# Nanobody interface with a PqqD family protein

The target was a PqqD family protein from Bacteroidales. Its modelled binding site covered several strands, the loops around them and one side of a helix.

Target sequence: MRIKDGFELREICGEHVILSHGMDNIDFSKIISLNETAAFLWKEAVGKEEISEEELTATLLEAYEVDEETARKDVAQVLAKWREIGLLA

Starting nanobody (VHH, 122 residues): EVQLVESGGGVVQPGGSLRLSCAASGFTDPSSPMYWYRQAAGIERELIASINSNGRTEYADSVKGRFTISRDNSENTMYLQMNSLRAEDTGLYYCVKDDPIDPSLNIYIGVWGQGTLVTVSS

The two are predicted to dock like this:
């Protein structure tokens, strides 16, 4: 799985917002706000040809004071939601 | 059911003013961020103004100093005051408001209105 082309994370009014762009992008109308953790995961995952839950979990553990069980759950939940709302290919 | 209805568009001469309104209904978070986008023919949609839950605003350089976004949470309405209008401001203006889609992950998705047309011509 990978993040679809045509989505860009920006900071708008102090918040993390995914914007879609491109005249031919079917998802060009999407605007998605992310919390700090989800934005961190997006930055680590964007541009990868294959997203690894284990790699994202490890990166989250290095950046934040969380236990492994919580980090794995958070990564899995975020990726599941991104798939549900059409951000992943 | 969430709904946004824009109004206030019309035909105006260069240098003129218009005030757009966006009435929101059905949203569970009345203070969630709201946005104005515009789209001219043959161009992708442009984010021109934003207002967050704390009232902080941001503008695209193309409209800064001429347009003012505001909101009245008691009326569930957002406004765009457009002054010193130019021909390049012609387009379809969309209201967008964040709606929570996952309370446990604090994720919002923007809901779009149908748009209101602004034409600036002499």
């Amino acid at each position: 799985m990978r993040i679809k082309d045509g989505f860009e994370l920006r900071e708008i009014c102090g918040e993390h917002v995914i914007l879609s762009h491109g005249m031919d992008n079917i998802d060009f109308s999407k605007i998605i706000s992310l919390n700090e953790t989800a934005a961190f995961l997006w930055k680590e995952a964007v541009g990868k040809e294959e997203i690894s839950e284990e790699e994202l979990t490890a990166t989250l553990l290095e950046a934040y004071e969380v236990d492994e069980e919580t980090a794995r759950k958070d990564v899995a939940q975020v990726l599941a939601k991104w798939r549900e709302i059409g951000l992943l290919a | 059911e969430v709904q946004l209805v824009e109004s206030g568009g019309g035909v105006v001469q260069p240098g003129g003013s218009l005030r757009l309104s966006c009435a929101a209904s059905g949203f569970t978070d009345p203070s969630s961020p709201m946005y104005w986008y515009r789209q001219a023919a043959g161009i992708e949609r442009e984010l021109i103004a934003s207002i967050n839950s704390n009232g902080r605003t941001e503008y695209a350089d193309s409209v800064k100093g001429r347009f003012t976004i505001s909101r009245d949470n008691s009326e569930n309405t957002m406004y765009l005051q457009m002054n010193s209008l130019r021909a390049e401001d012609t387009g379809l203006y969309y209201c967008v408001k964040d709606d929570p889609i996952d309370p446990s992950l604090n994720i919002y998705i923007g809901v779009w209105g149908q748009g209101t047309l602004v034409t600036v011509s002499s």

All structures and binding outcomes here were computational predictions, and none was measured. Residues are numbered sequentially along each chain, not by an antibody scheme. Every edit was made in the binder, and each mutant was compared with the parent sequence, meaning the best design up to that point.

## CDR3 and CDR2 side chains

The I109->M mutant, in CDR3, ranked lower than the starting sequence. Methionine replaced a branched hydrophobic side chain with a more flexible one, but neither design could be placed reliably on the target, so contacts offered no explanation.

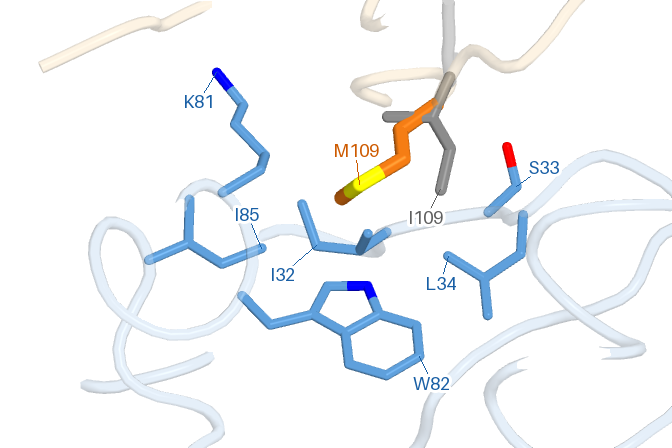
I109->M with the old binder laid onto the new pose, showing the old side chain in gray, the new in orange, and target residues including I32, K81 and W82 in blue. Throughout, dashed lines are the polar contacts of just the one model drawn; the text counts only contacts that most of the models share.

I107->T, also in CDR3, lowered the predicted affinity. Threonine kept the branched shape while adding a hydroxyl and giving up hydrophobic surface. The binding mode remained uncertain.

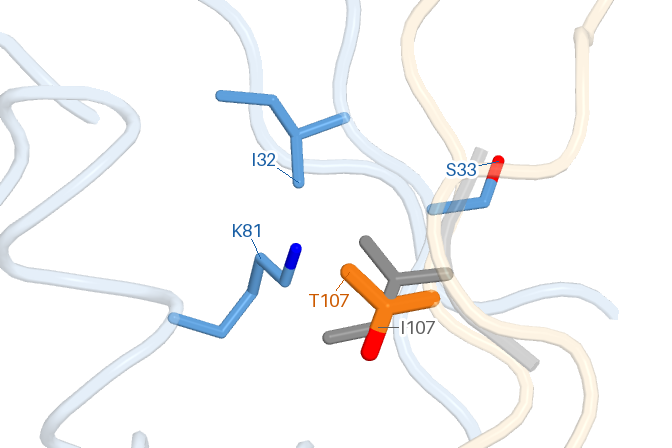
I107->T with target I32, S33 and K81.

Combining I101->L and I107->L in CDR3 gave a lower rank. Both edits moved a side-chain branch away from the backbone without changing size. No dependable pose emerged, and their effects could not be separated.

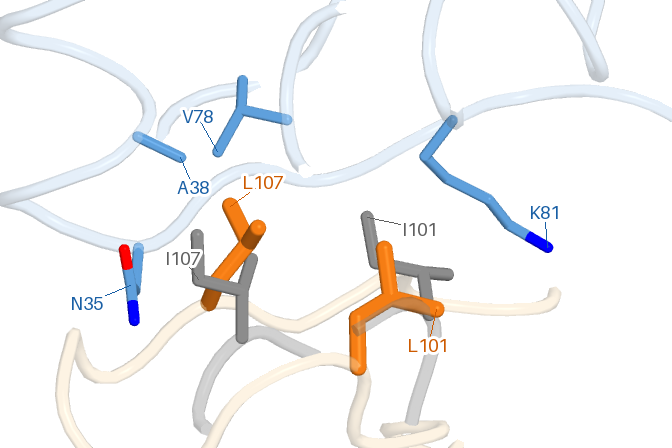
I101->L and I107->L with target N35, A38, V78 and K81, the old binder laid onto the new pose.

With I107->Y, predicted affinity was lower. A large aromatic ring did no more to settle the pose than the small, polar threonine had.

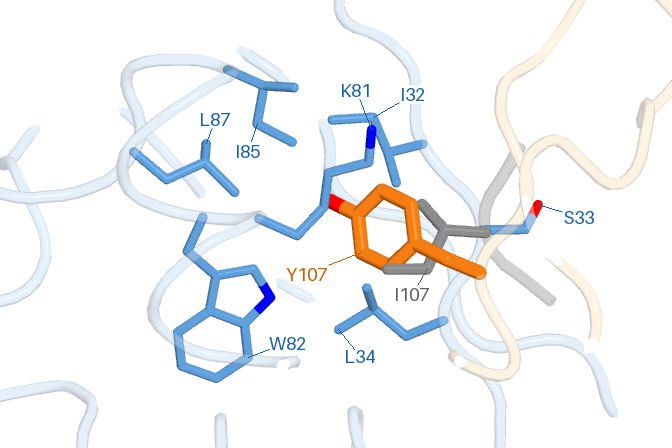
I107->Y with target residues including I32, K81, W82 and I85.

The CDR2 edit S53->H left the rank essentially unchanged and was not kept. Histidine was larger than serine but formed no consistent contact with the target.

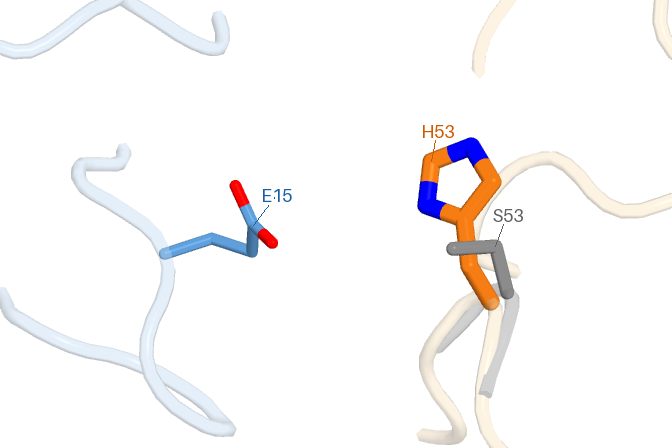
S53->H with target E15.

Back in CDR3, L105->N ranked lower. It exchanged a hydrophobic side chain for a polar amide, with both poses too uncertain to interpret.

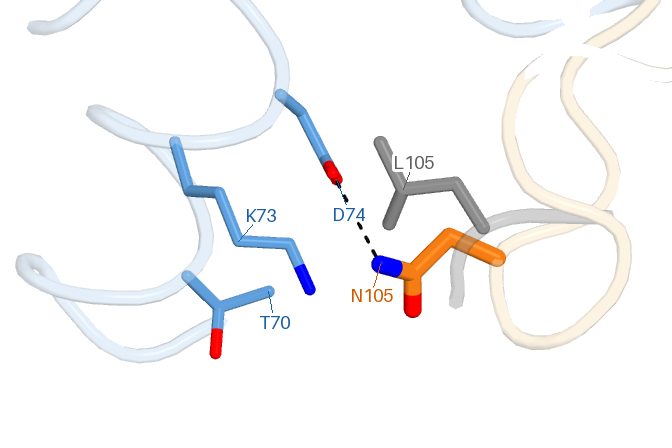
L105->N with target T70, K73 and D74, the old binder laid onto the new pose.

L105->V reduced the predicted affinity. Valine was hydrophobic but shorter, so hydrophobicity alone seemed insufficient here, although no reliable pose supported that reading. The starting design remained the parent sequence.

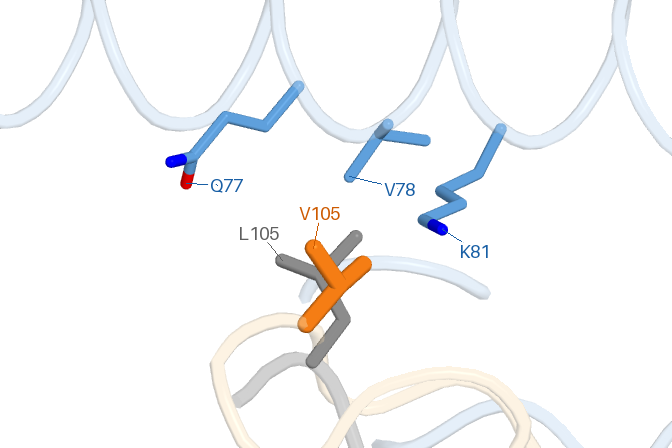
L105->V with target Q77, V78 and K81.

## CDR3 and CDR1 along the target strands

The D98->L mutant, near the start of CDR3, ranked far higher and became the parent sequence. The binder now took a well-defined pose, with L98 lightly touching target strand residues I31 and S33. Because these contacts were slight, the gain may have come as much from removing a charge beside the target's hydrophobic I31 as from new packing.

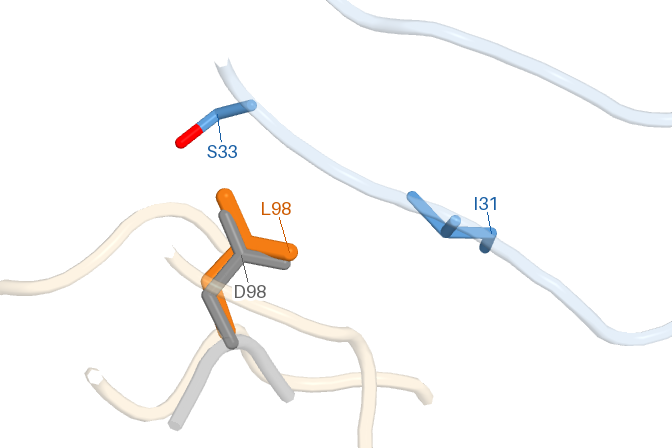
D98->L with target I31 and S33.

L98->P together with N106->D, both in CDR3, ranked lower. Proline still grazed target S33 but lost leucine's contact with target I31. N106 had brushed target S33 and N35, whereas D106 rested against target N35. Proline's restricted backbone may have suited the loop poorly, though this mutant did not isolate either edit.

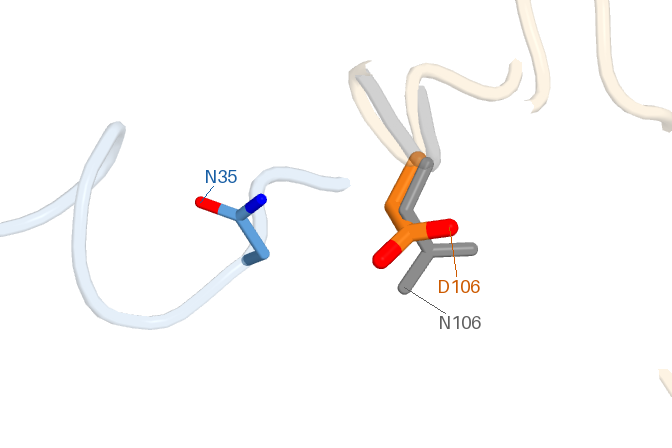
N106->D with target N35.

Pairing Y35->F in CDR1 with I107->V made the predicted affinity far lower. In the parent sequence, Y35 lightly contacted target I12 and V17, and I107 lay against target helix residue K81. Removing a hydroxyl from one and a carbon from the other left no trustworthy pose, and either loss could have been responsible.

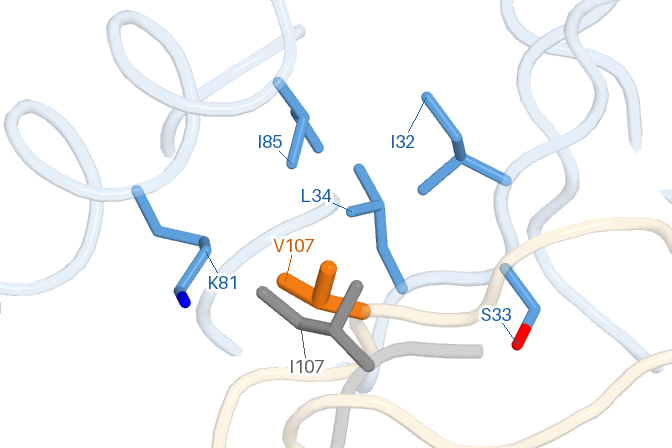
I107->V with target residues including I32, K81 and I85, the mutant laid onto the earlier design's pose.

The mutant carrying L98->Q and I109->F ranked far lower. L98 had made glancing contact with target I31 and S33, and I109 with target I31 and I32, but afterwards the binder's placement was uncertain. A polar amide at 98 or a bulky ring at 109 may have disturbed the fit along this largely hydrophobic stretch.

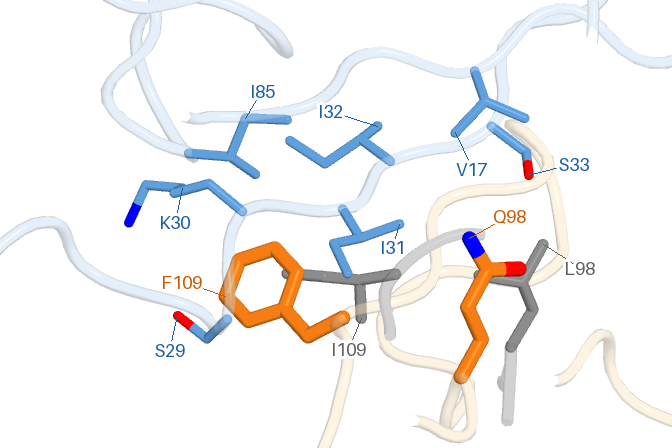
L98->Q and I109->F with target residues including V17, I31, I32 and S33.

P33->A in CDR1, made with I107->L, ranked higher, and both edits were carried forward. A33 grazed target E15 as proline had, and L107 lay against target K81 as isoleucine had, so contacts did not explain the gain. I107->L had earlier appeared in a lower-ranked mutant, with a different partner edit and with D98 still present.

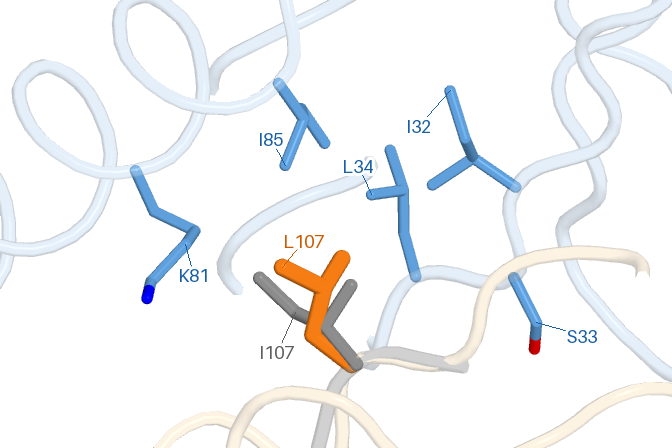
I107->L with target I32, S33, L34, K81 and I85.

For L98->W with N106->D, predicted affinity was far lower. Leucine had only skimmed target E15, I31 and S33, whereas tryptophan packed against target V17, I31, I32 and S33. Binder Y35 also gained packing with target I12, and position 106 kept its light contacts with target S33, L34 and N35. More contact did not mean a better design, perhaps because the large indole ring strained the fit of CDR3.

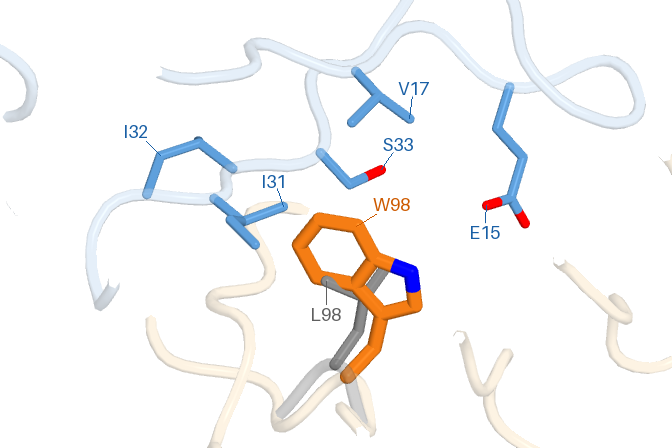
L98->W with target E15, V17, I31, I32 and S33.

## The target helix and the interface rim

S53->G in CDR2 and I101->L in CDR3 together raised the predicted affinity, and both entered the parent sequence. Position 53 had no lasting target contact before or after. I101 had lightly touched target K81 and I85, while L101 packed against target I85. That closer hydrophobic pairing was a plausible cause, but glycine's backbone freedom could also have contributed.

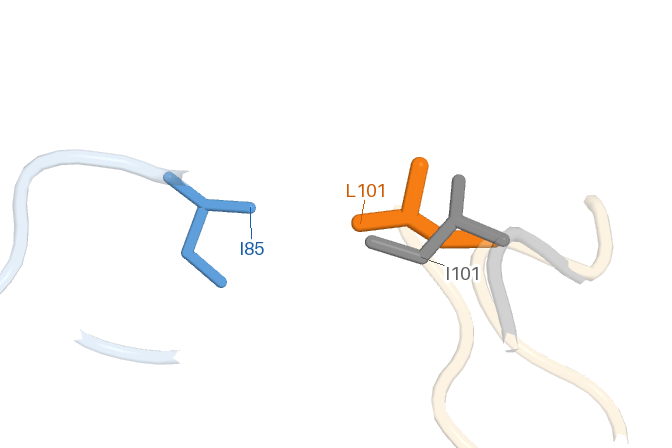
I101->L with target I85.

The CDR3 mutant P103->R ranked about level with the parent sequence and was not retained. Neither proline nor the long, positively charged arginine engaged the target consistently. Binder L105 gained packing against target Q77, without an evident benefit.

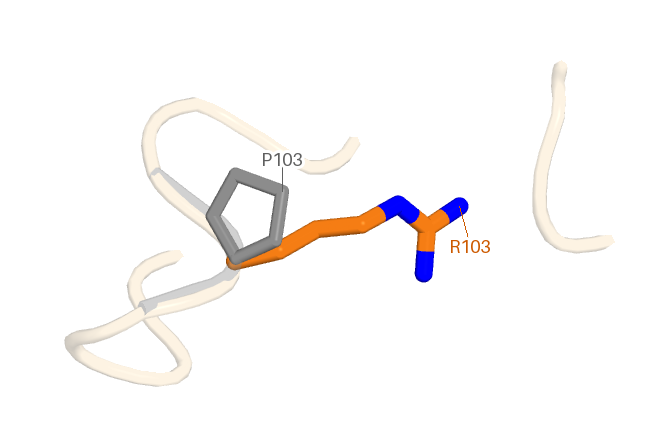
P103->R, with no target residue close enough to be drawn.

N106->D on its own ranked higher and was kept. Aspartate made the same light contacts with target S33, L34 and N35 as asparagine, so these did not account for the result. The two are similar in shape, which suggested an effect of the negative charge. The result also pointed to proline and tryptophan at 98 as the likely liabilities in the earlier pairs containing N106->D, although their parent sequences differed.

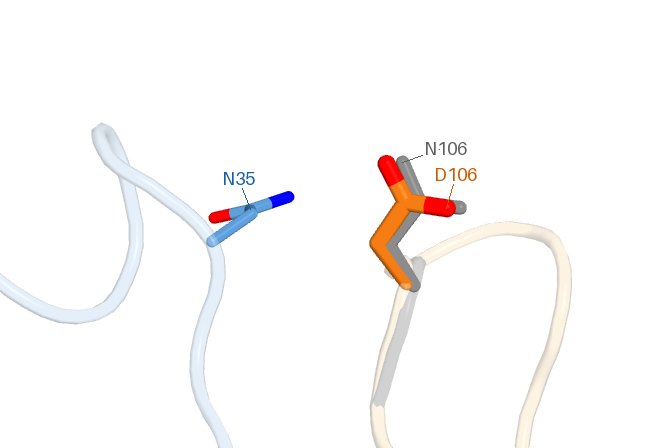
N106->D with target N35.

Predicted affinity held roughly steady with S32->A in CDR1, and the parent sequence stayed as it was. Neither side chain made a persistent target contact, consistent with the serine hydroxyl being dispensable.

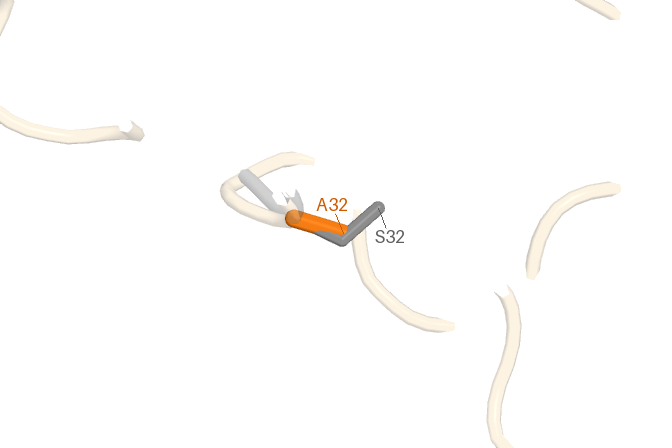
S32->A, with no target residue near enough to be shown.

## The CDR3 backbone and neighbouring framework

The CDR3 pair L107->V and G110->A ranked far lower. Leucine had packed against target I32 and K81, while the shorter valine only brushed these and target S33 and I85. A110 kept glycine's backbone hydrogen bond with target I31 and added packing there.

Other contacts shifted too. Binder L98 gained packing with target I31 as binder V96 lost it, and framework W112 came to rest against target F28 while losing its hydrogen bond to the backbone of target S29. Valine's shorter reach, crowding by the new methyl group, or both may have caused the drop.

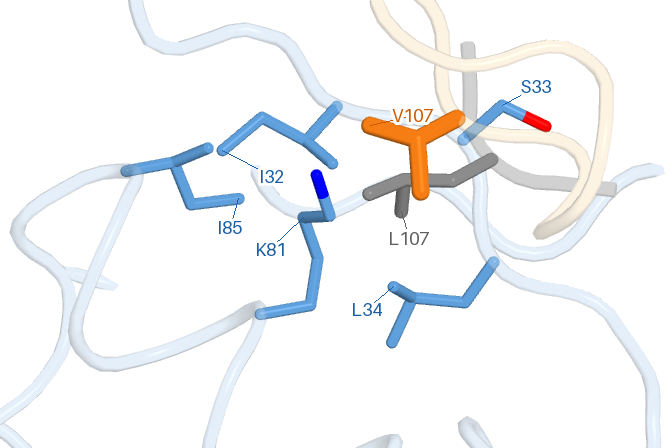
L107->V with target I32, S33, L34, K81 and I85.

## The whole interface

The best design was the mutant made by the lone N106->D edit. It carried P33->A, S53->G, D98->L, I101->L, N106->D and I107->L, ranked far higher than the start, and had a confidently predicted interface.

Final sequence: EVQLVESGGGVVQPGGSLRLSCAASGFTDPSSAMYWYRQAAGIERELIASINGNGRTEYADSVKGRFTISRDNSENTMYLQMNSLRAEDTGLYYCVKLDPLDPSLDLYIGVWGQGTLVTVSS

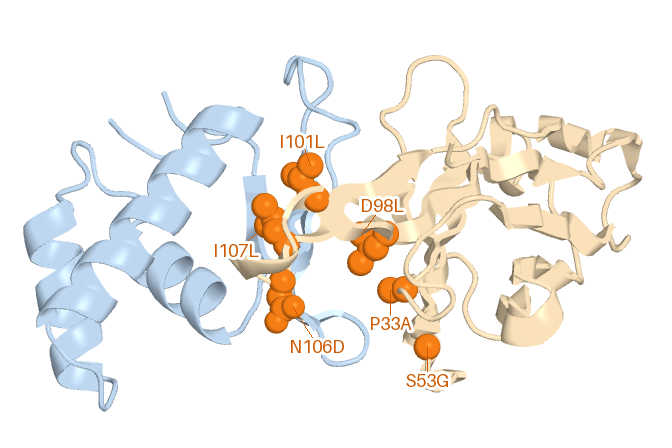
The whole final complex, with the target in pale blue, the binder in pale orange and side chains that differ from the start as orange spheres.

The predictions favored a CDR3 that paired with a target strand while also covering the helix. Binder Y108 and G110 formed backbone-to-backbone hydrogen bonds with target S33 and I31, respectively, and the hydrophobic side chains of binder Y37, V96 and W112 gathered around target I31. On the helix, binder L101 met target I85, L105 met target Q77 and K81, and L107 spanned target I32 and K81. Acidic binder D102 added a salt bridge to that lysine.

Binder N52, R56 and E58 in CDR2 surrounded target C13, with N52 and E58 hydrogen bonding to its backbone. Framework E44 and R45 contacted the target loop at G22, M23 and F28. These binder positions were never edited, so their preferences remained untested.

The clearest predicted preference was for leucine, a medium-sized hydrophobic residue, at binder position 98, followed by aspartate at 106. Leucines at 101 and 107 were favored only alongside other edits, once L98 was present. The predictions argued against aspartate at 98 and, in the starting sequence, against threonine or tyrosine at 107, asparagine or valine at 105, and methionine at 109. Paired edits gave less direct reasons to avoid proline, glutamine or tryptophan at 98 and valine at 107, and to preserve binder Y35, I109 and G110.